The target is a calcium-binding protein from Nocardioides, or possibly one domain of it.

Target sequence: MLGLVVATLVVTAGPAAARVVEGTAGNDHLDGKDSADVLRAKAGDDLLHAFPGHDRLYGGSGRDALYGGPGDDVLRGGGGRDHLSANEGNDVLHAGGNDFIDAGRNRDHVIVRRAKPGMEIHCAEGRDRLTFHGSHRGVKVIGCEKVRTVR

Starting minibinder sequence: MTAEERGEHFKEALTEAGWILKLLKGIKSFKELFKKAKKIEKKTGKKWYELPIYGKDKNGNLYYFVMDKNGYPRRTFKSKKEYEKFLK

The two are predicted to dock like this:
Amino acid sequence: MLGLVVATLVVTAGPAAARVVEGTAGNDHLDGKDSADVLRAKAGDDLLHAFPGHDRLYGGSGRDALYGGPGDDVLRGGGGRDHLSANEGNDVLHAGGNDFIDAGRNRDHVIVRRAKPGMEIHCAEGRDRLTFHGSHRGVKVIGCEKVRTVR
Amino acid sequence: MTAEERGEHFKEALTEAGWILKLLKGIKSFKELFKKAKKIEKKTGKKWYELPIYGKDKNGNLYYFVMDKNGYPRRTFKSKKEYEKFLK
Repeated sequence: MLGLVVATLVVTAGPAAARVVEGTAGNDHLDGKDSADVLRAKAGDDLLHAFPGHDRLYGGSGRDALYGGPGDDVLRGGGGRDHLSANEGNDVLHAGGNDFIDAGRNRDHVIVRRAKPGMEIHCAEGRDRLTFHGSHRGVKVIGCEKVRTVR
Repeated sequence: MTAEERGEHFKEALTEAGWILKLLKGIKSFKELFKKAKKIEKKTGKKWYELPIYGKDKNGNLYYFVMDKNGYPRRTFKSKKEYEKFLK
């Protein structure tokens, strides 16, 4: 546990139980475990590292770094410039602004809203889908197999 | 994306969040680490991703990172003892 950072841990019986870790308005470092985790960093410039498992990572506002790890994860950067890296698994990444996205291996779905110039998306390996909501001028897209734009 | 590029993006992300990340003594970046990777392996017997990587967060807390061969962080430890045991 970091100094003034309070992470709320909810542990239920059995390996299927989701573990919830909540950050603060300050800069937090939230670590998951080998089970399914929910990491909510809130405001601040945060590092979320979920490790193996089927995890949900929410960066919130600020400049956040989200690392899903192995397993099928959901990463949501939120506001600000974020780094989303899902690694292995069939992942869903919600990005915006000028985020940096590395979808990683396997079949991923990258969903982008309110893209800004400077956004960079690497779908990497696997049969990945990229969905843009609205304009995406100046977005660098590398290695995405199915790209769609939705109004 | 290469393991070197992923490592540099990891360092960049942490730096933006106020961390100070350290690799080996005298090595300041993953780019520099990868330039020396074969020499380091010959000298130490360890792959680049088995070498110590640690950082201090904004509050001065020390963490040890284990990278995988593809340049992703795969484990974090607060204990040097547990970190060294994991690398065994």

All structures and binding changes here are computed by a model that judges predicted interfaces, and none is measured.

What happens with E16W and K58M in the binder? E16, on the first helix, forms a salt bridge with target R81, while loop residue K58 grazes target N27.

Prediction: The variant ranks far lower, and the model cannot place it reliably on the target. Tryptophan cannot pair charges with R81, a plausible cost, although K58M may contribute. The starting sequence remains the working design.

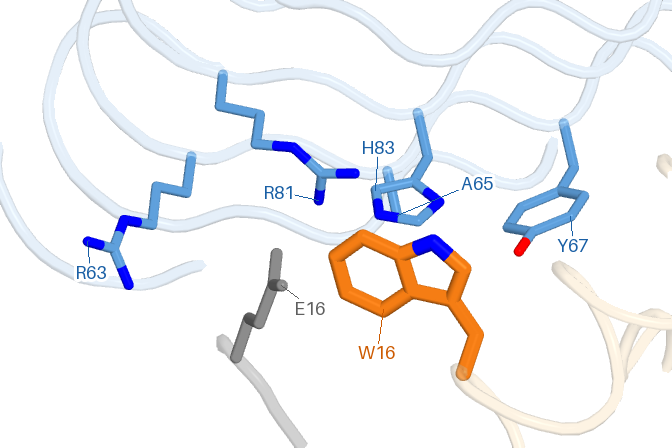
E16W overlaid on the earlier pose near target R81 and H83, with the old side chain gray, the new one orange and target residues blue. Each close-up shows one of several predicted models, with close polar atoms joined by dashes; the text goes by what most predictions agree on, which may be fewer bonds.

How does the binder respond to K58V and Y63L? K58 has only its light contact with target N27, and Y63, on the third strand, rests against target H29.

Prediction: Predicted binding is greatly reduced, with no dependable bound structure. Leucine may be a poor replacement for an aromatic ring against H29, but the two substitutions cannot be separated. Neither is kept.

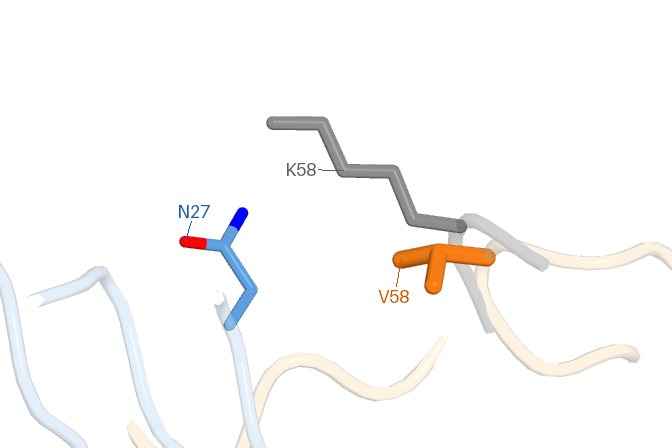
K58V superimposed on the earlier pose, beside target N27.

What do H9E and E16H do together? Both lie on the first helix, where H9 packs against target F100 and E16 pairs with target R81.

Prediction: The calculation strongly disfavors the pair and leaves its placement uncertain. Likely costs are a charge beside the nonpolar F100 ring and the removal of the acid facing R81. The working design stands.

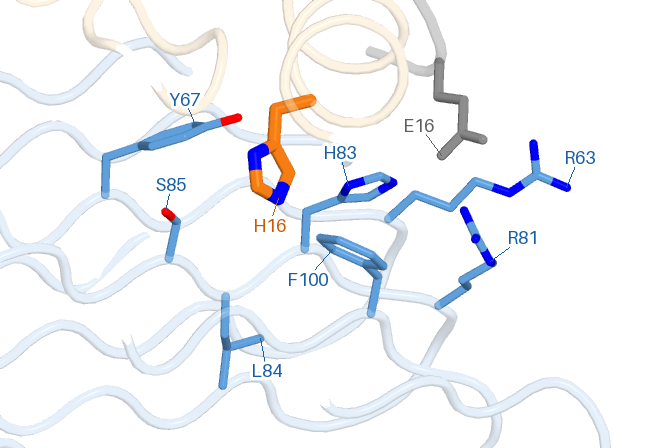
E16H laid onto the earlier pose, with target R63, R81 and H83 among the residues shown.

What follows from F10Y and I20K? F10, on the first helix, lies against target Y67. I20, on the first strand, has no lasting contact with the target.

Prediction: The variant is predicted to bind more tightly and becomes the working design, carrying both substitutions forward. Y10 still meets Y67 and now packs against and hydrogen-bonds to target H49, while K20 makes no steady contact. The added hydroxyl is a plausible source of the gain, though it is not tested alone.

Elsewhere, binder T76 trades its hydrogen bond to H49 for one to target D31, and binder M1 reaches target D102. Binder E12 and A17 lose their packing against target H83 and D45, respectively.

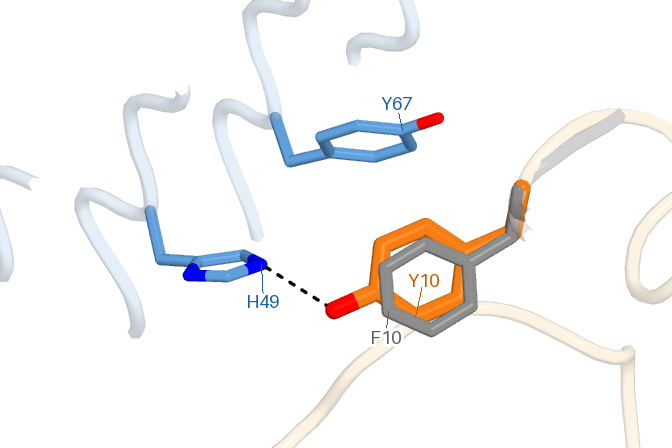
F10Y with target H49 and Y67.

How do D68F and R75W affect the interface? Loop residue D68 brushes target N87, and R75, on the fourth strand, forms a salt bridge with target D34.

Prediction: The variant ranks much lower, and no trustworthy complex emerges. Both charges give way to bulky aromatics, and losing the partner for D34 may be part of the cost. Both substitutions are dropped.

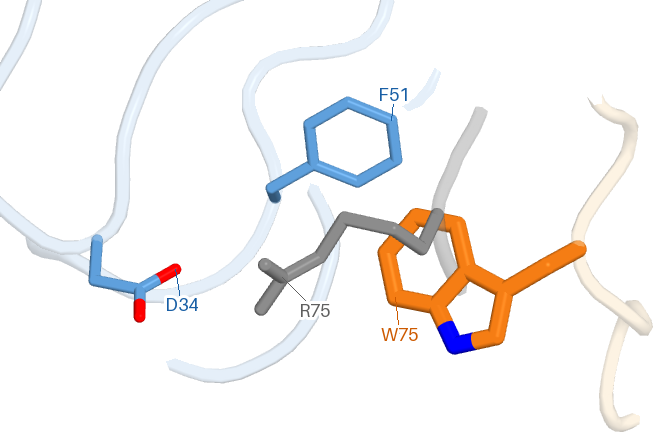
R75W overlaid on the earlier pose near target D34 and F51.

What is the effect of E16K with K58H? E16 pairs with target R81. In the working design, K58 packs against target N27 and hydrogen-bonds to its backbone.

Prediction: The pair is predicted to weaken binding and is not kept. H58 preserves the N27 contacts, whereas K16 puts a positive charge close to R81. Repulsion in place of attraction is the likely reason, consistent with the poor showing of the other variants that replace E16.

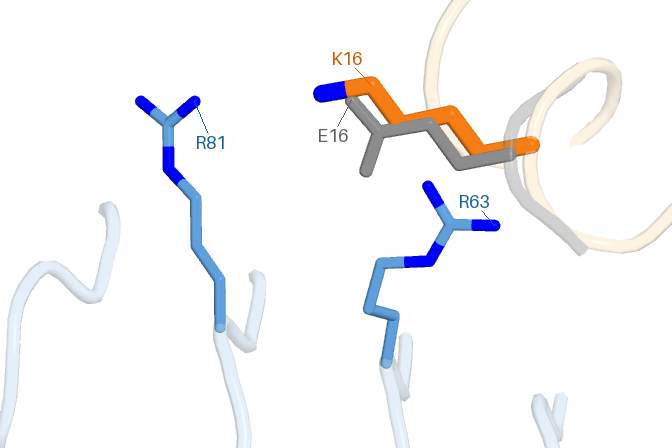
E16K with target R63 and R81.

What changes with Y72F and P73L? In this binder loop, Y72 packs against target N87 and D102 and hydrogen-bonds to D102. P73 sits against target H49 and Y67.

Prediction: This variant ranks lower and is set aside. F72 touches target N87 and G104 but lacks the hydroxyl for D102, and L73 keeps H49 but loses Y67. Either loss could matter, as could removing the proline that restrains the loop.

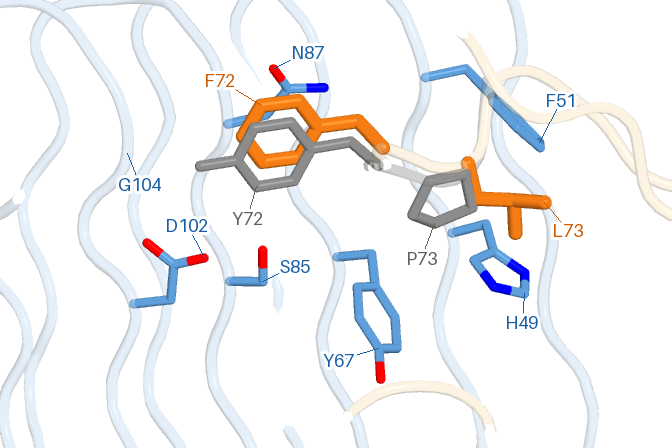
Y72F and P73L with target residues including H49, Y67, N87 and D102.

How does a variant with A13R and K58Q fare? A13, on the first helix, packs against target H83, and K58 contacts target N27 and its backbone.

Prediction: It is predicted to bind much more weakly and is discarded. The binder shifts on the target. R13 touches target A65 and H83 but brings its charge near target R63, while Q58 only skims N27. A long, positive side chain probably suits this spot poorly.

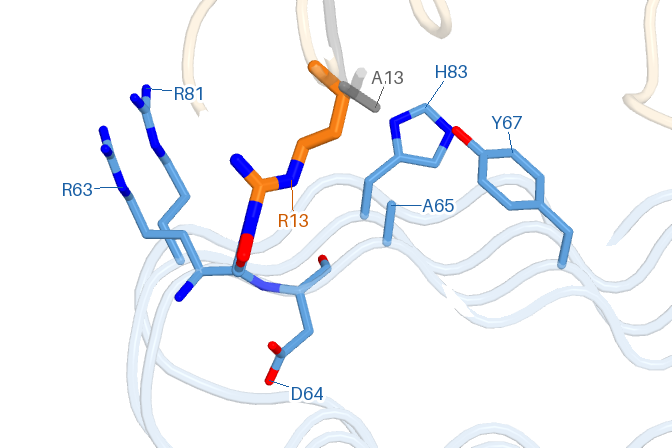
A13R with target R63, A65, R81 and H83 among the residues drawn.

What comes of M1A and A13K? M1, at the binder's amino terminus, lies against target F100, D102 and H122, while A13 meets target H83.

Prediction: Predicted binding is sharply reduced, and the model finds no convincing placement. Alanine probably cannot cover the surface methionine does, and lysine may share arginine's difficulties at position 13. The working design is unchanged.

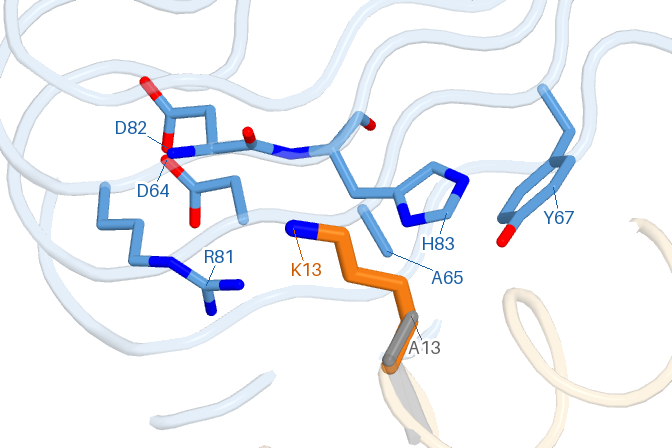
A13K superimposed on the earlier pose near target A65, R81 and H83.

Where do L14Q and Y72H lead? L14, on the first helix, packs against target L47. Y72 contacts target N87 and hydrogen-bonds to target D102.

Prediction: The variant ranks far lower, with its bound arrangement unresolved. Glutamine makes a nonpolar contact polar, and histidine may be too short to reach D102 as tyrosine does. Neither substitution goes forward.

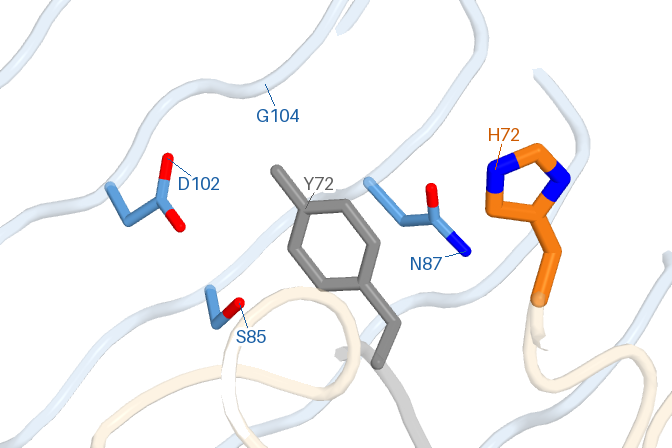
Y72H laid onto the earlier pose near target N87 and D102.

What results from A17L and R74K? A17, on the first helix, makes only glancing contact with target N27 and D45. R74, on the fourth strand, grazes target F51.

Prediction: The pair is predicted to strengthen binding greatly, and both substitutions enter the working design. L17 packs against target D45, L47, R63 and D64, while K74 still only grazes F51. Leucine probably fills space that alanine leaves empty, although its effect is not isolated.

Binder E16 also gains a hydrogen bond to target H83. Binder Y10 and K58 lose packing against target H49 and N27, respectively, and binder T76 loses its hydrogen bond to target D31.

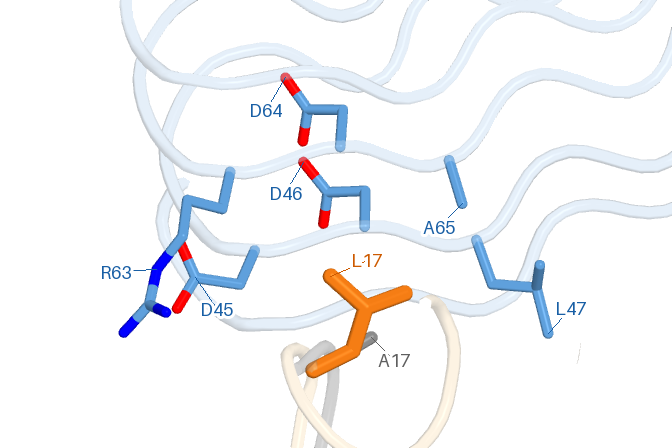
A17L with target residues including D45, L47, R63 and D64.

How do H9R and Y10F play out? On the first helix, H9 rests against target F100, while Y10 packs against target Y67 and hydrogen-bonds to target H49.

Prediction: The calculation heavily disfavors this variant and cannot settle its position. Phenylalanine lacks the hydroxyl for H49, but the starting design has a well-defined interface with F10, so H9R may bear much of the cost. Both are dropped.

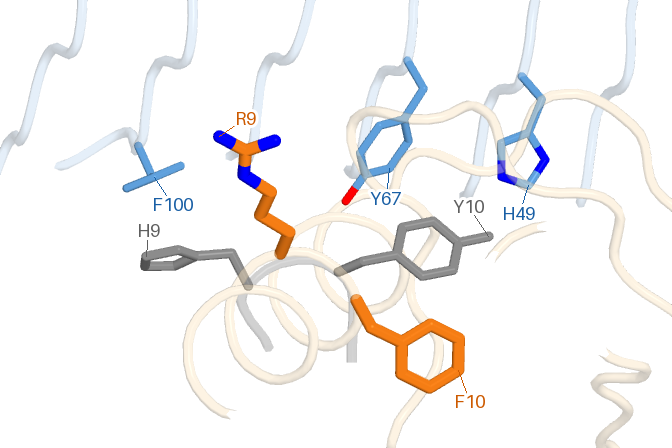
Y10F and H9R overlaid on the earlier pose with target H49, Y67 and F100.

What happens with L17F and K74R? L17 nestles against target D45, L47, R63 and D64, and K74 lightly touches target F51.

Prediction: The variant is predicted to bind far more weakly and is not kept. F17 contacts target D45, D46, L47, D64 and A65, while R74 brushes target F51 and P52. Binder A13 and E16 lose their contacts with target H83, and E16 switches its salt bridge from target R81 to R63. Binder Y10 regains packing against target H49, but binder D68 comes near the like charge of target E88. The larger ring probably disturbs how the helix sits.

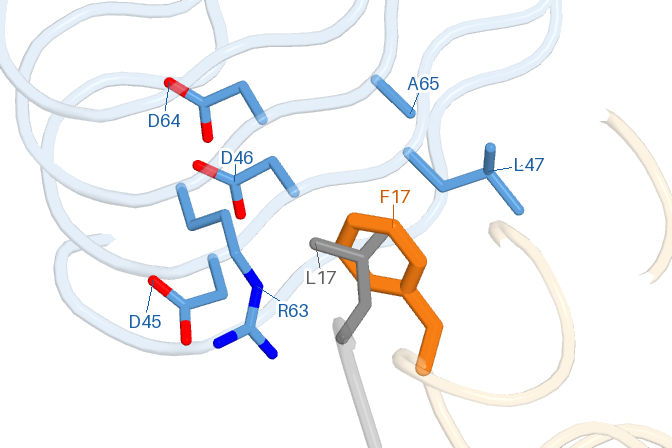
L17F with target residues including D45, L47, D64 and A65.

What do Y10D and K58R bring? Y10 hydrogen-bonds to target H49 and packs against target Y67, while K58 skims target N27.

Prediction: Predicted binding is reduced, so the working design stays. D10 still touches Y67 and hydrogen-bonds to it and to target H83, and R58 forms a salt bridge with target D45. However, the bond to H49 disappears, as does binder E16's bond to H83. The new polar contacts apparently do not make up for these losses and the missing ring.

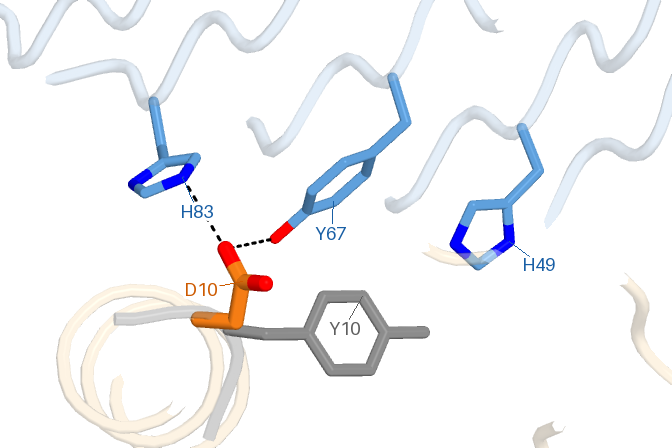
Y10D with target H49, Y67 and H83.

How does the binder take L14R and N70A? L14 packs against target L47, and loop residue N70 brushes target R105.

Prediction: The variant ranks much lower and is discarded. R14 and A70 keep those contacts, but the binder shifts. Binder Y10 and E16 lose their hydrogen bonds to target H49 and H83, and binder L17 leaves target D64. As with glutamine, a polar side chain at position 14 probably fits poorly against L47.

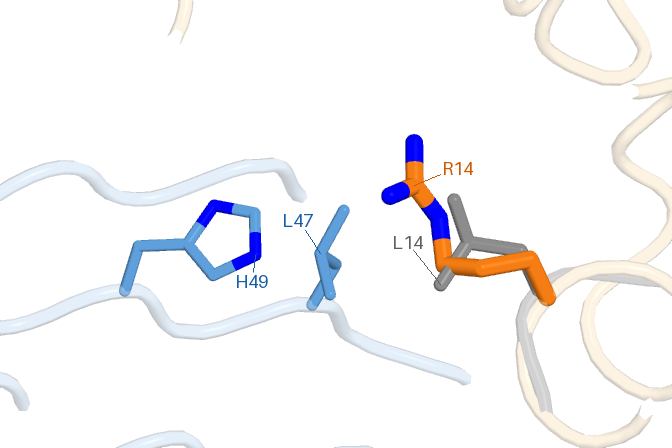
L14R with target L47 and H49.

What is the effect of K58S and T76I? K58 grazes target N27, and T76, on the fourth strand, lightly touches target H29, D31, H49 and F51.

Prediction: The variant is predicted to bind more weakly and is not adopted. I76 packs against H29, H49 and F51, while S58 has no lasting contact. Binder E16 loses its bond to target H83, and binder L17 its contact with target D64. Added bulk on the strand may unsettle the helix, though the contacts do not establish this.

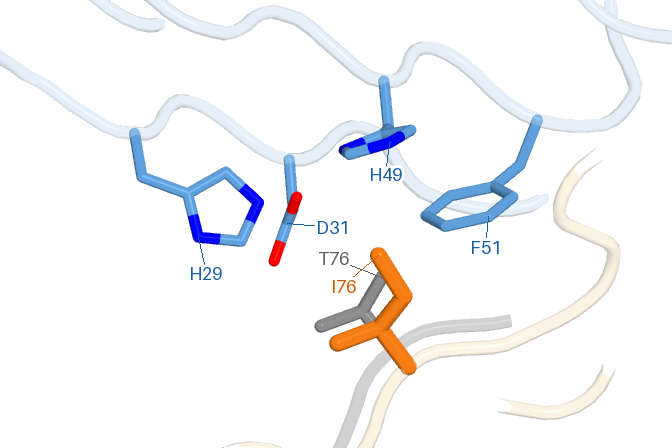
T76I with target H29, D31, H49 and F51.

The best design overall carries F10Y, A17L, I20K and R74K. It ranks far higher than the start, and its interface is predicted with confidence.

Final sequence: MTAEERGEHYKEALTELGWKLKLLKGIKSFKELFKKAKKIEKKTGKKWYELPIYGKDKNGNLYYFVMDKNGYPKRTFKSKKEYEKFLK

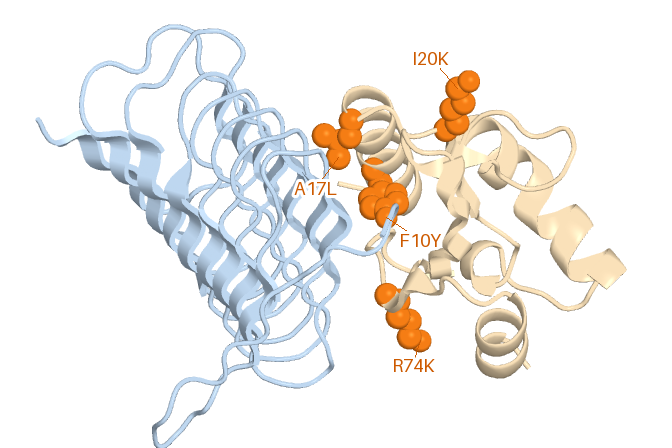
The final complex, with the target pale blue, the binder pale orange and side chains that differ from the start as orange spheres.

Against this target, the predictions favor a first helix with closely fitted side chains. They point to tyrosine at binder position 10 for target H49 and Y67, a small residue at 13 against target H83, and an acid at 16 for target R81. Leucines at 14 and 17 suit the patch around target L47, where position 17 appears to want more bulk than alanine but less than phenylalanine.

Around this core, the favored design keeps binder M1 and H9 against target F100, binder W19 and Y63 against target H29, and binder P73 against target H49 and Y67. Binder R6 and the Y72 hydroxyl engage target D102, and binder R75 pairs with target D34.

The calculation disfavors variants with positive charge at binder positions 13 or 16, near target R63 and R81, or polar residues at 14, and those that gain a local contact while loosening the helix. Because every variant pairs substitutions, these preferences for individual positions remain inferences.